Student: What is the target?

Tutor: It is 2-amino-4-hydroxy-6-hydroxymethyldihydropteridine pyrophosphokinase, a folate biosynthesis enzyme, from Endozoicomonas. Every binding effect here is judged by computer from how a predicted interface looks, so neither structures nor outcomes are measured.

Student: The target sequence is: MTRYFVGIGSNEKAVQNCAAMIRAVCSTFQSVCVSSVVRTPACGVDAPNYLNAVVSFEASLSLSELHRWCKALEKQLGRTRNRKGVCEADLDILEPGQVSEAFFQPLILQVQAFLEGTVSTVNLETVALQLDEQMRVGDAPCYFSQN

The starting minibinder, of 94 residues, is: MKKKKEEVSLSDDKFIIIVENPDKNEILTFEIEKNGGNIILKIYDKDGPLMRYIFSNKDELIEFLRRFLEKRGVKIEIDGDKLTIKIERLKKKR

This is the structural model for those sequences.
């Protein structure tokens, strides 16, 4: 079992697509931790704001197998790359401490602190997502235990 | 000035524990609720929700509470479904 960190993002149907990515992670992997979901500006062009989060989980998949899983989920959620500035789903495997996007750092720290039973706050607008009738994520970090 | 003790029953469908950490000027509210075979722990401070944990059974909840609270100088004792909390900083139950 290896613990992975994956950055997720969407700026198209972002609430639905981020919820779908999180549900897919929770249904597929064990010991899932979901950071706060934050709203971030899109870079470069005039594009809608993103919702972003970090998910962390344990899996027996290799890095290349996880990469293929992530790309398959992106395609399932409609990622075609044929509209400039539109991202239905983006899953990016992260190495803690080596991320290119500044907003991932506090989310990784939040997940790491949360796994250790401590608190790390974020200075970004958070957004709550409803995964089902009784399951809410996004406004605070959330852990789904394994048996 | 003595340590306070609080007892809660883990068999209840919902209960609240308030944990005070004066070293960090911190008061945490633990809300625990059984829901559909899961146990949901919500941890709050004055500014809102801090953490949520979804456990599939009572033993996972107990293991987490032991680790989390003992790091904060809060000792817990468990006898069946009865959880006893002994802390200098425990203020009250809701």
């Amino acid at each position: 079992m290896t613990r992975y960190f994956v950055g997720i993002g969407s700026n198209e149907k972002a609430v639905q697509n981020c919820a779908a990515m999180i549900r897919a992670v929770c249904s597929t992997f064990q010991s899932v931790c979901v950071s706060s979901v934050v709203r971030t500006p899109a870079c470069g062009v005039d594009a809608p704001n993103y919702l972003n989060a970090v998910v962390s989980f344990e899996a027996s998949l290799s890095l290349s197998e996880l990469h293929r899983w992530c790309k398959a989920l992106e395609k399932q959620l409609g990622r075609t790359r044929n509209r400039k500035g539109v991202c239905e789903a983006d899953l990016d495997i992260l190495e803690p401490g080596q991320v290119s996007e500044a907003f991932f750092q506090p989310l990784i720290l939040q997940v790491q602190a949360f796994l250790e039973g401590t608190v790390s706050t974020v200075n970004l607008e958070t957004v709550a997502l409803q995964l089902d009738e009784q399951m809410r994520v996004g406004d605070a970090p959330c852990y789904f235990s394994q048996n | 000035m003595k340590k306070k003790k609080e007892e809660v029953s883990l068999s209840d469908d919902k209960f609240i524990i308030i944990v005070e950490n004066p070293d960090k000027n911190e008061i945490l509210t633990f809300e625990i609720e059984k829901n559909g075979g899961n146990i949901i722990l919500k941890i709050y401070d004055k500014d809102g929700p801090l953490m949520r944990y979804i456990f599939s059974n009572k033993d996972e909840l107990i293991e987490f509470l032991r680790r989390f609270l003992e790091k904060r100088g809060v000792k817990i004792e468990i006898d069946g479904d009865k959880l006893t909390i002994k802390i200098e900083r425990l203020k009250k139950k809701r």

Where is the site?

Tutor: It lies near the target's C-terminus, covering the helix end and loop from F114 to V119 and the strands and loops between D132 and N147.

Student: What does Y53A, in the binder's fifth strand, do?

Tutor: Predicted binding is much stronger, and this becomes the baseline. The starting design has no reliable placement, whereas A53 settles against the target's Y143. Removing the large ring probably lets the binder's strand approach closely.

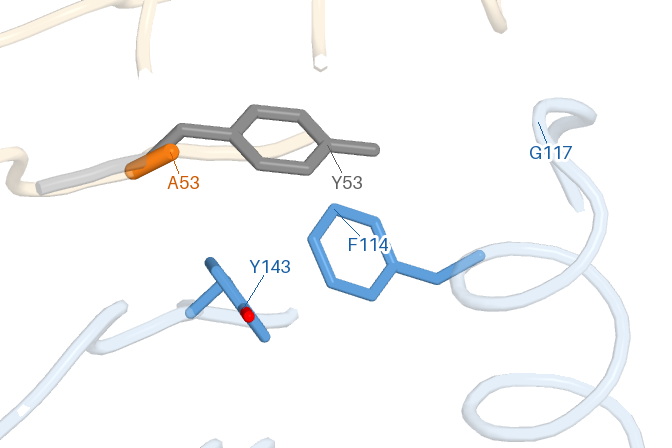
Y53A near target F114, G117 and Y143, with the old side chain gray, the new one orange and target residues blue. Only one of the repeated predictions is pictured each time, with dashes for its possible hydrogen bonds; a bond that most other predictions lack is treated as absent in the text.

Student: What about N35V/R72F?

Tutor: The predicted effect is negative, so both are dropped. V35 still touches target Q134 but cannot keep the asparagine's hydrogen bond. F72 loses the arginine's hydrogen bond to the target's G117 backbone and finds no lasting partner. Either loss could matter.

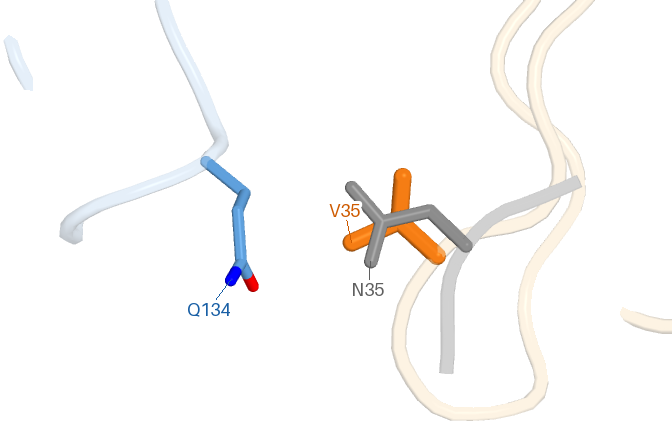
N35V beside target Q134.

Student: And F68Y, in the binder's helix?

Tutor: It is expected to reduce affinity, and F68 stays. Both rings rest against target G117, T118 and V119, so the contacts don't explain the difference. Perhaps burying a polar hydroxyl there is costly.

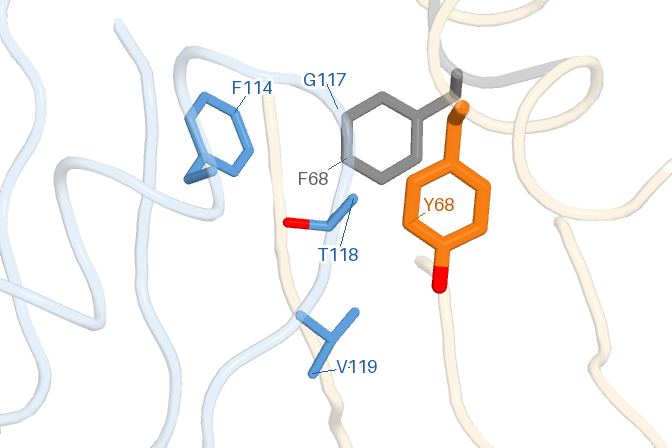
F68Y with target F114, G117, T118 and V119.

Student: How does L50Y/F55D fare?

Tutor: Predicted binding is far weaker, and the design is discarded. In the baseline, L50 meets target V119 and F55 meets Y143; now the placement is uncertain. Extra bulk in the loop or a charge replacing the ring could be responsible.

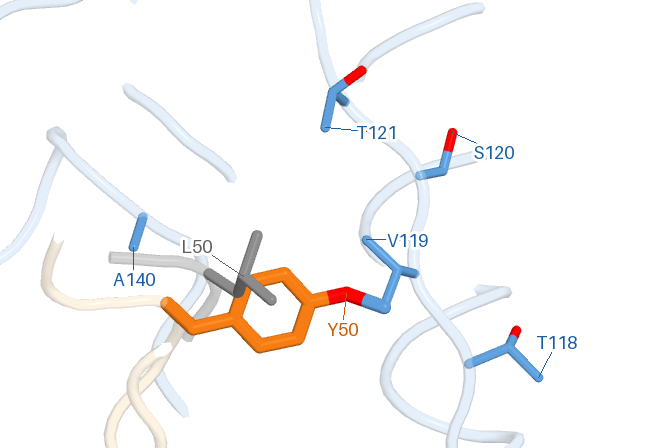
L50Y near target T118, V119 and A140.

Student: What happens with A53P/K71P?

Tutor: The predicted effect is strongly negative, so neither is kept. A53 lay against target Y143 and K71 grazed E116 and G117, but no dependable pose remains. Proline lacks a backbone NH and restricts geometry, so it may disturb the binder's strand, its helix or both.

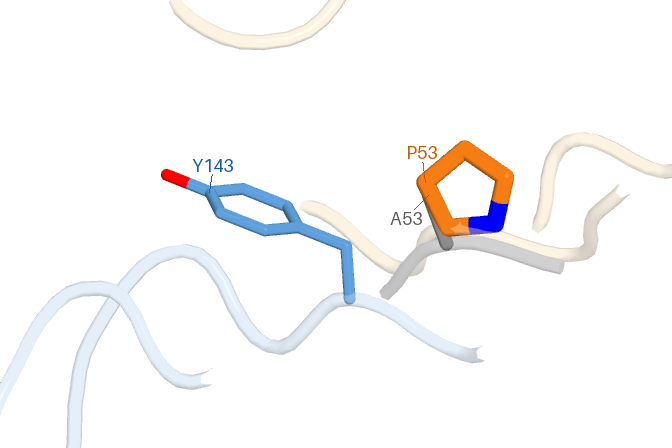
A53P beside target Y143, with the variant laid onto the earlier design's pose.

Student: And E60N/F68D?

Tutor: This pair is expected to reduce affinity sharply and is set aside. E60 hydrogen-bonded to target S145 and F68 covered G117 to V119; the mutant has no clear docking position. Aspartate seems a poor substitute for a nonpolar ring, though shortening residue 60 may also contribute.

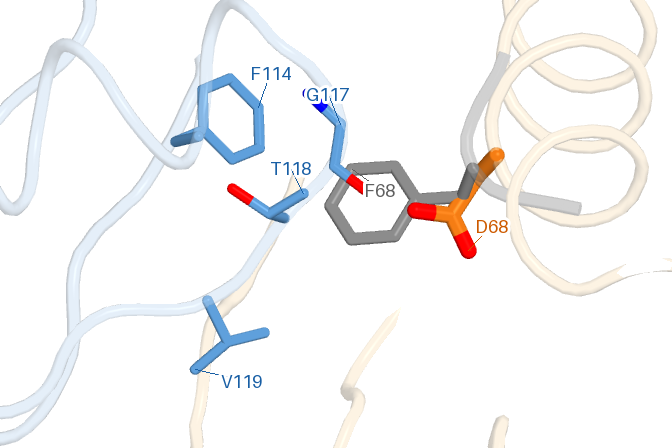
F68D with target F114, G117, T118 and V119.

Student: What does L50F/F68H give?

Tutor: Much weaker predicted binding, leaving the baseline as it is. Both original residues touch target V119, and their replacements leave the pose unresolved. Histidine's polarity or phenylalanine's bulk could be the cause.

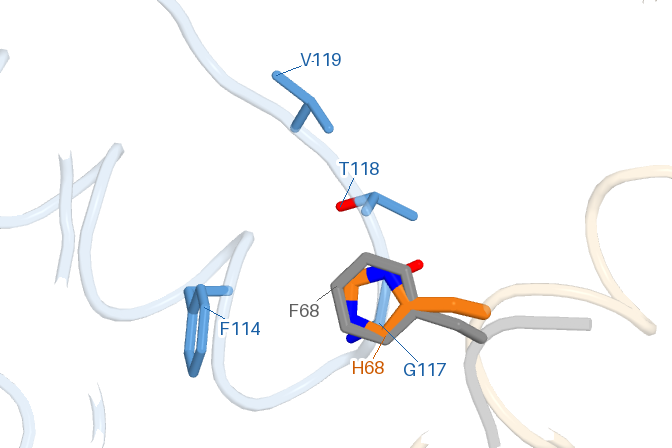
F68H with target F114, G117, T118 and V119.

Student: How about L50F/R52K?

Tutor: The predicted effect is heavily negative, and neither carries forward. Binder R52 forms a salt bridge with target D139, despite the like charge of R136 nearby, touches C142, and makes backbone hydrogen bonds with P141 and Y143. The mutant cannot be placed with confidence. Lysine keeps the charge without arginine's broad hydrogen-bonding group, but L50F, which alters the V119 contact, might suffice to explain this.

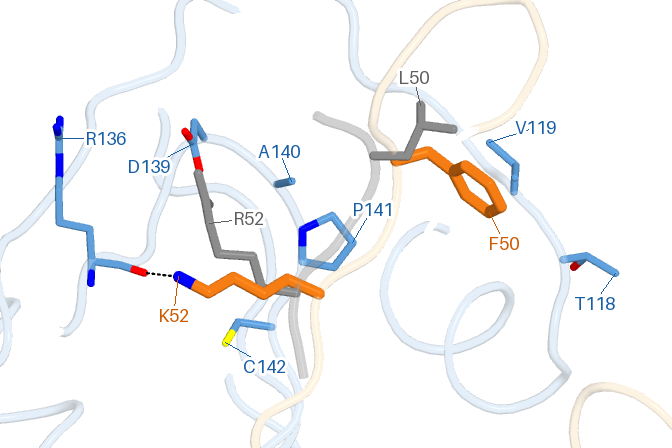
R52K and L50F near target V119, R136, D139, P141 and C142.

Student: What comes of I54F/F64I?

Tutor: It is expected to enhance affinity and becomes the baseline. F54 keeps the isoleucine's contacts with target M135 and F144 and its backbone bonds to Y143 and S145, while also reaching C142, which binder R52 releases. I64 meets target F114, as F64 did. Binder M51 gains contact with P141, and R67 with G117. The fit may be snugger, but neither mutation can be credited alone.

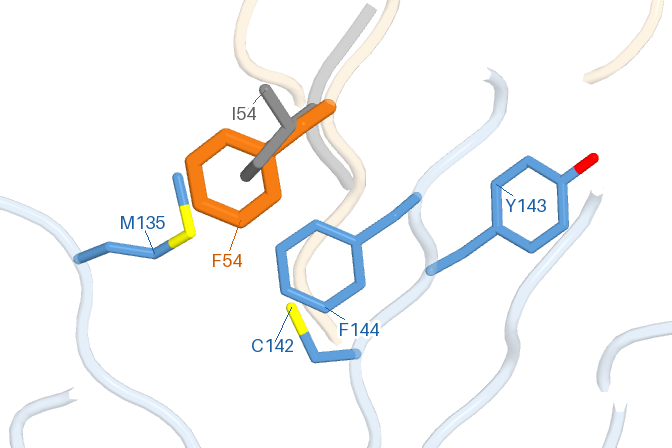
I54F with target M135, C142, Y143 and F144.

Student: And S56D, in a binder loop?

Tutor: The predicted effect is neutral, so S56 stays. Either residue only brushes target S145, which probably explains the tolerance. Binder E60 gains a hydrogen bond and packing with Y143, without evident benefit.

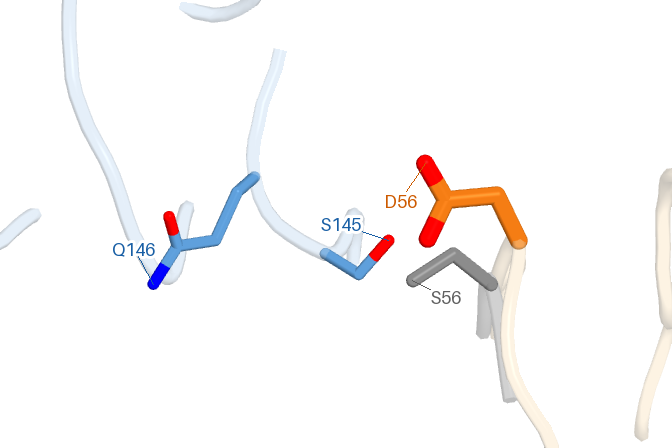
S56D near target S145 and Q146.

Student: What about K5E/E6K?

Tutor: Predicted binding is essentially unchanged, and the swap is not adopted. These first-strand positions have no persistent contact with the target before or after, and the net charge is the same.

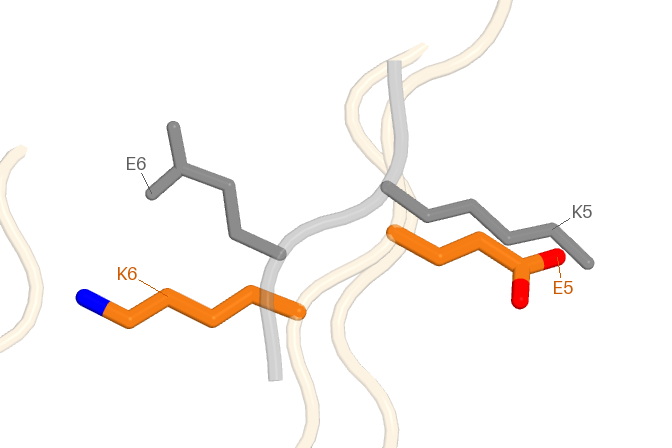
K5E and E6K, with no target residue close enough to draw.

Student: How does L50F/F55Y do?

Tutor: It is expected to reduce affinity greatly and is dropped. F50 still meets target V119 and Y55 still meets Y143, yet binder F54 loses its C142 contact and a hydrogen bond to S145, and R67 leaves G117. The larger side chains may shift the binder. Every design with an aromatic residue at 50 has much weaker predicted binding, though each carries another mutation too.

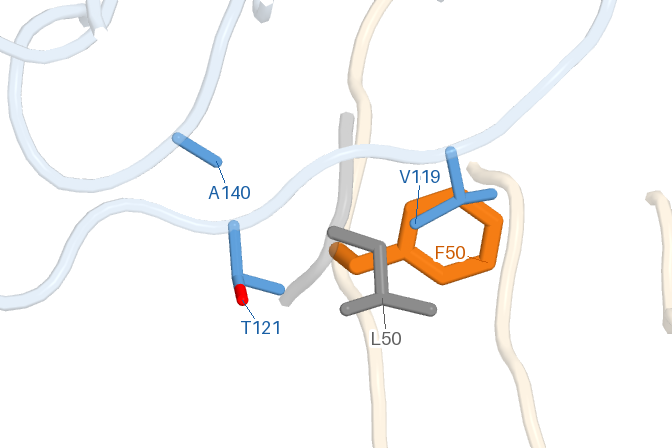
L50F near target V119, T121 and A140.

Student: And F54Q?

Tutor: Predicted binding is about the same, so F54 remains. Glutamine gives up target C142 and a hydrogen bond to S145, but still lies against M135 and F144 and keeps the backbone pairing with Y143 and S145. This suggests that strand pairing matters more here than an aromatic ring.

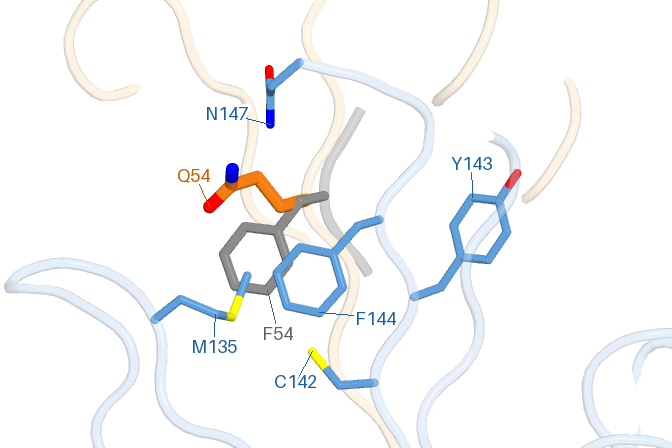
F54Q with target M135, C142, Y143 and F144.

Student: What does N38R/L50P do?

Tutor: The predicted effect is positive, making this the baseline. N38, in the fourth strand, had no stable partner. The longer, charged R38 forms a salt bridge with target D132, hydrogen-bonds to Q134 and lies along M135. P50 gives up V119 and just skims A140. Binder P49 now meets D139 and F55 meets S145, while R67 leaves E116 and G117. The arginine's contacts and a stiffer loop could both help.

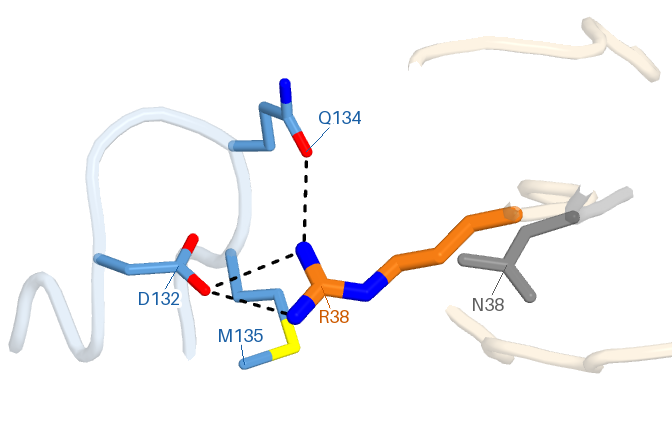
N38R with target D132, Q134 and M135.

Student: What about N25K?

Tutor: No real change in affinity is expected, and N25 is retained. Neither side chain at this third-strand position engages the target consistently, so the added charge seems to find no partner.

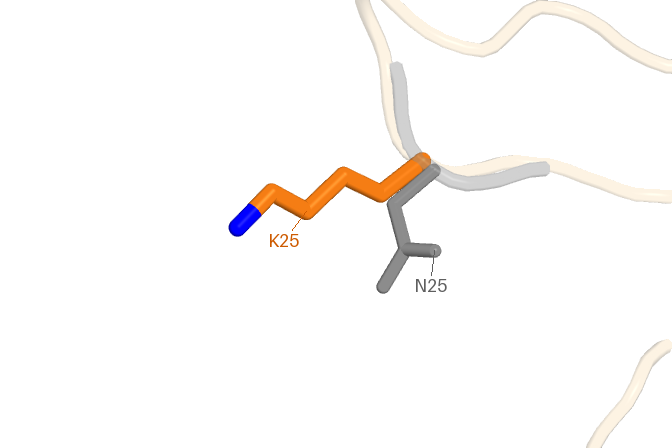
N25K, with no target residue near enough to draw.

Student: And A53W?

Tutor: Predicted binding is far weaker, so alanine stays. Tryptophan touches target F114 as well as Y143, and binder R67 regains E116, but F54 loses C142, and both F55 and E60 lose their packing against S145. The ring probably wedges the surfaces apart, consistent with the original tyrosine's poor showing.

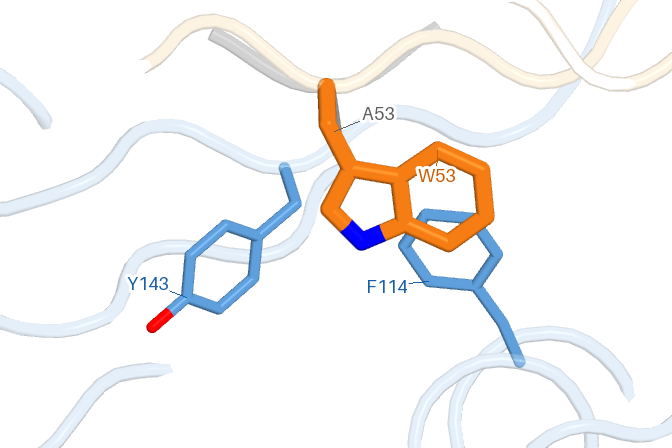
A53W with target F114 and Y143.

Student: How does P50A fare?

Tutor: The predicted effect is negative, and P50 is kept. Alanine contacts target V119, where proline only skimmed A140, and binder R67 returns to E116 and G117, but P49 loses D139. Proline's advantage may lie in shaping the loop rather than in touching the target.

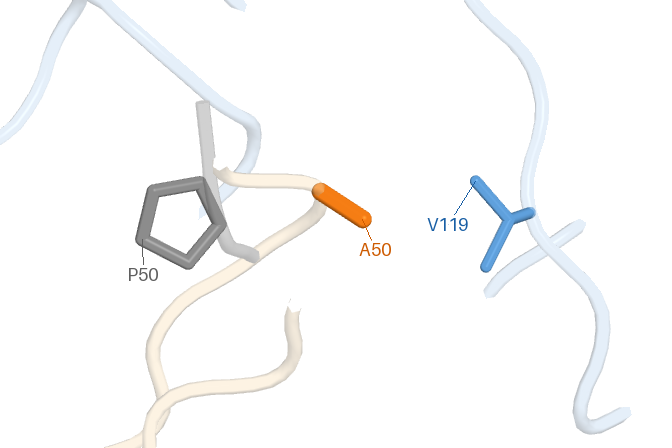
P50A near target V119, with the old binder laid onto the new pose.

Student: Which design is best overall?

Tutor: The one carrying N38R/L50P/Y53A/I54F/F64I. Its interface is confidently modelled, and its predicted binding is far stronger than the start's.

Its sequence is: MKKKKEEVSLSDDKFIIIVENPDKNEILTFEIEKNGGRIILKIYDKDGPPMRAFFSNKDELIEILRRFLEKRGVKIEIDGDKLTIKIERLKKKR

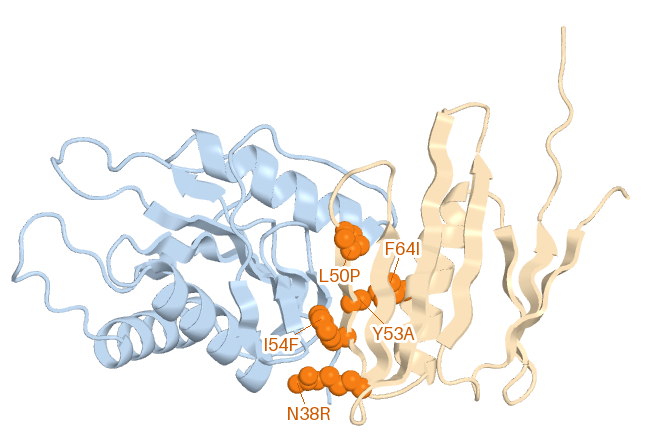
The final complex, with the target pale blue, the binder pale orange and side chains that differ from the start as orange spheres.

Student: So what does this target want from a binder?

Tutor: The predictions favor a strand whose backbone, at binder positions 52 and 54, pairs with target P141, Y143 and S145. The clearest preference is a small side chain at 53, against Y143. Position 54 accepts phenylalanine or glutamine, and proline beats alanine at 50.

Nonpolar M51, F55, I64 and F68 cover target F114, Y143 and the G117 to V119 loop, with phenylalanine preferred to tyrosine at 68. Around them, binder R38 and R52 pair with D132 and D139, E60 hydrogen-bonds to S145, and R67 and R72 bond to the backbone of L115 and G117, though their individual contributions are untested.

The predictions argue against large rings at 53 and polar groups at 68. Less certainly, since these come from paired mutations, they disfavor aromatics at 50, aspartate or tyrosine at 55, and proline within the contacting strand or helix.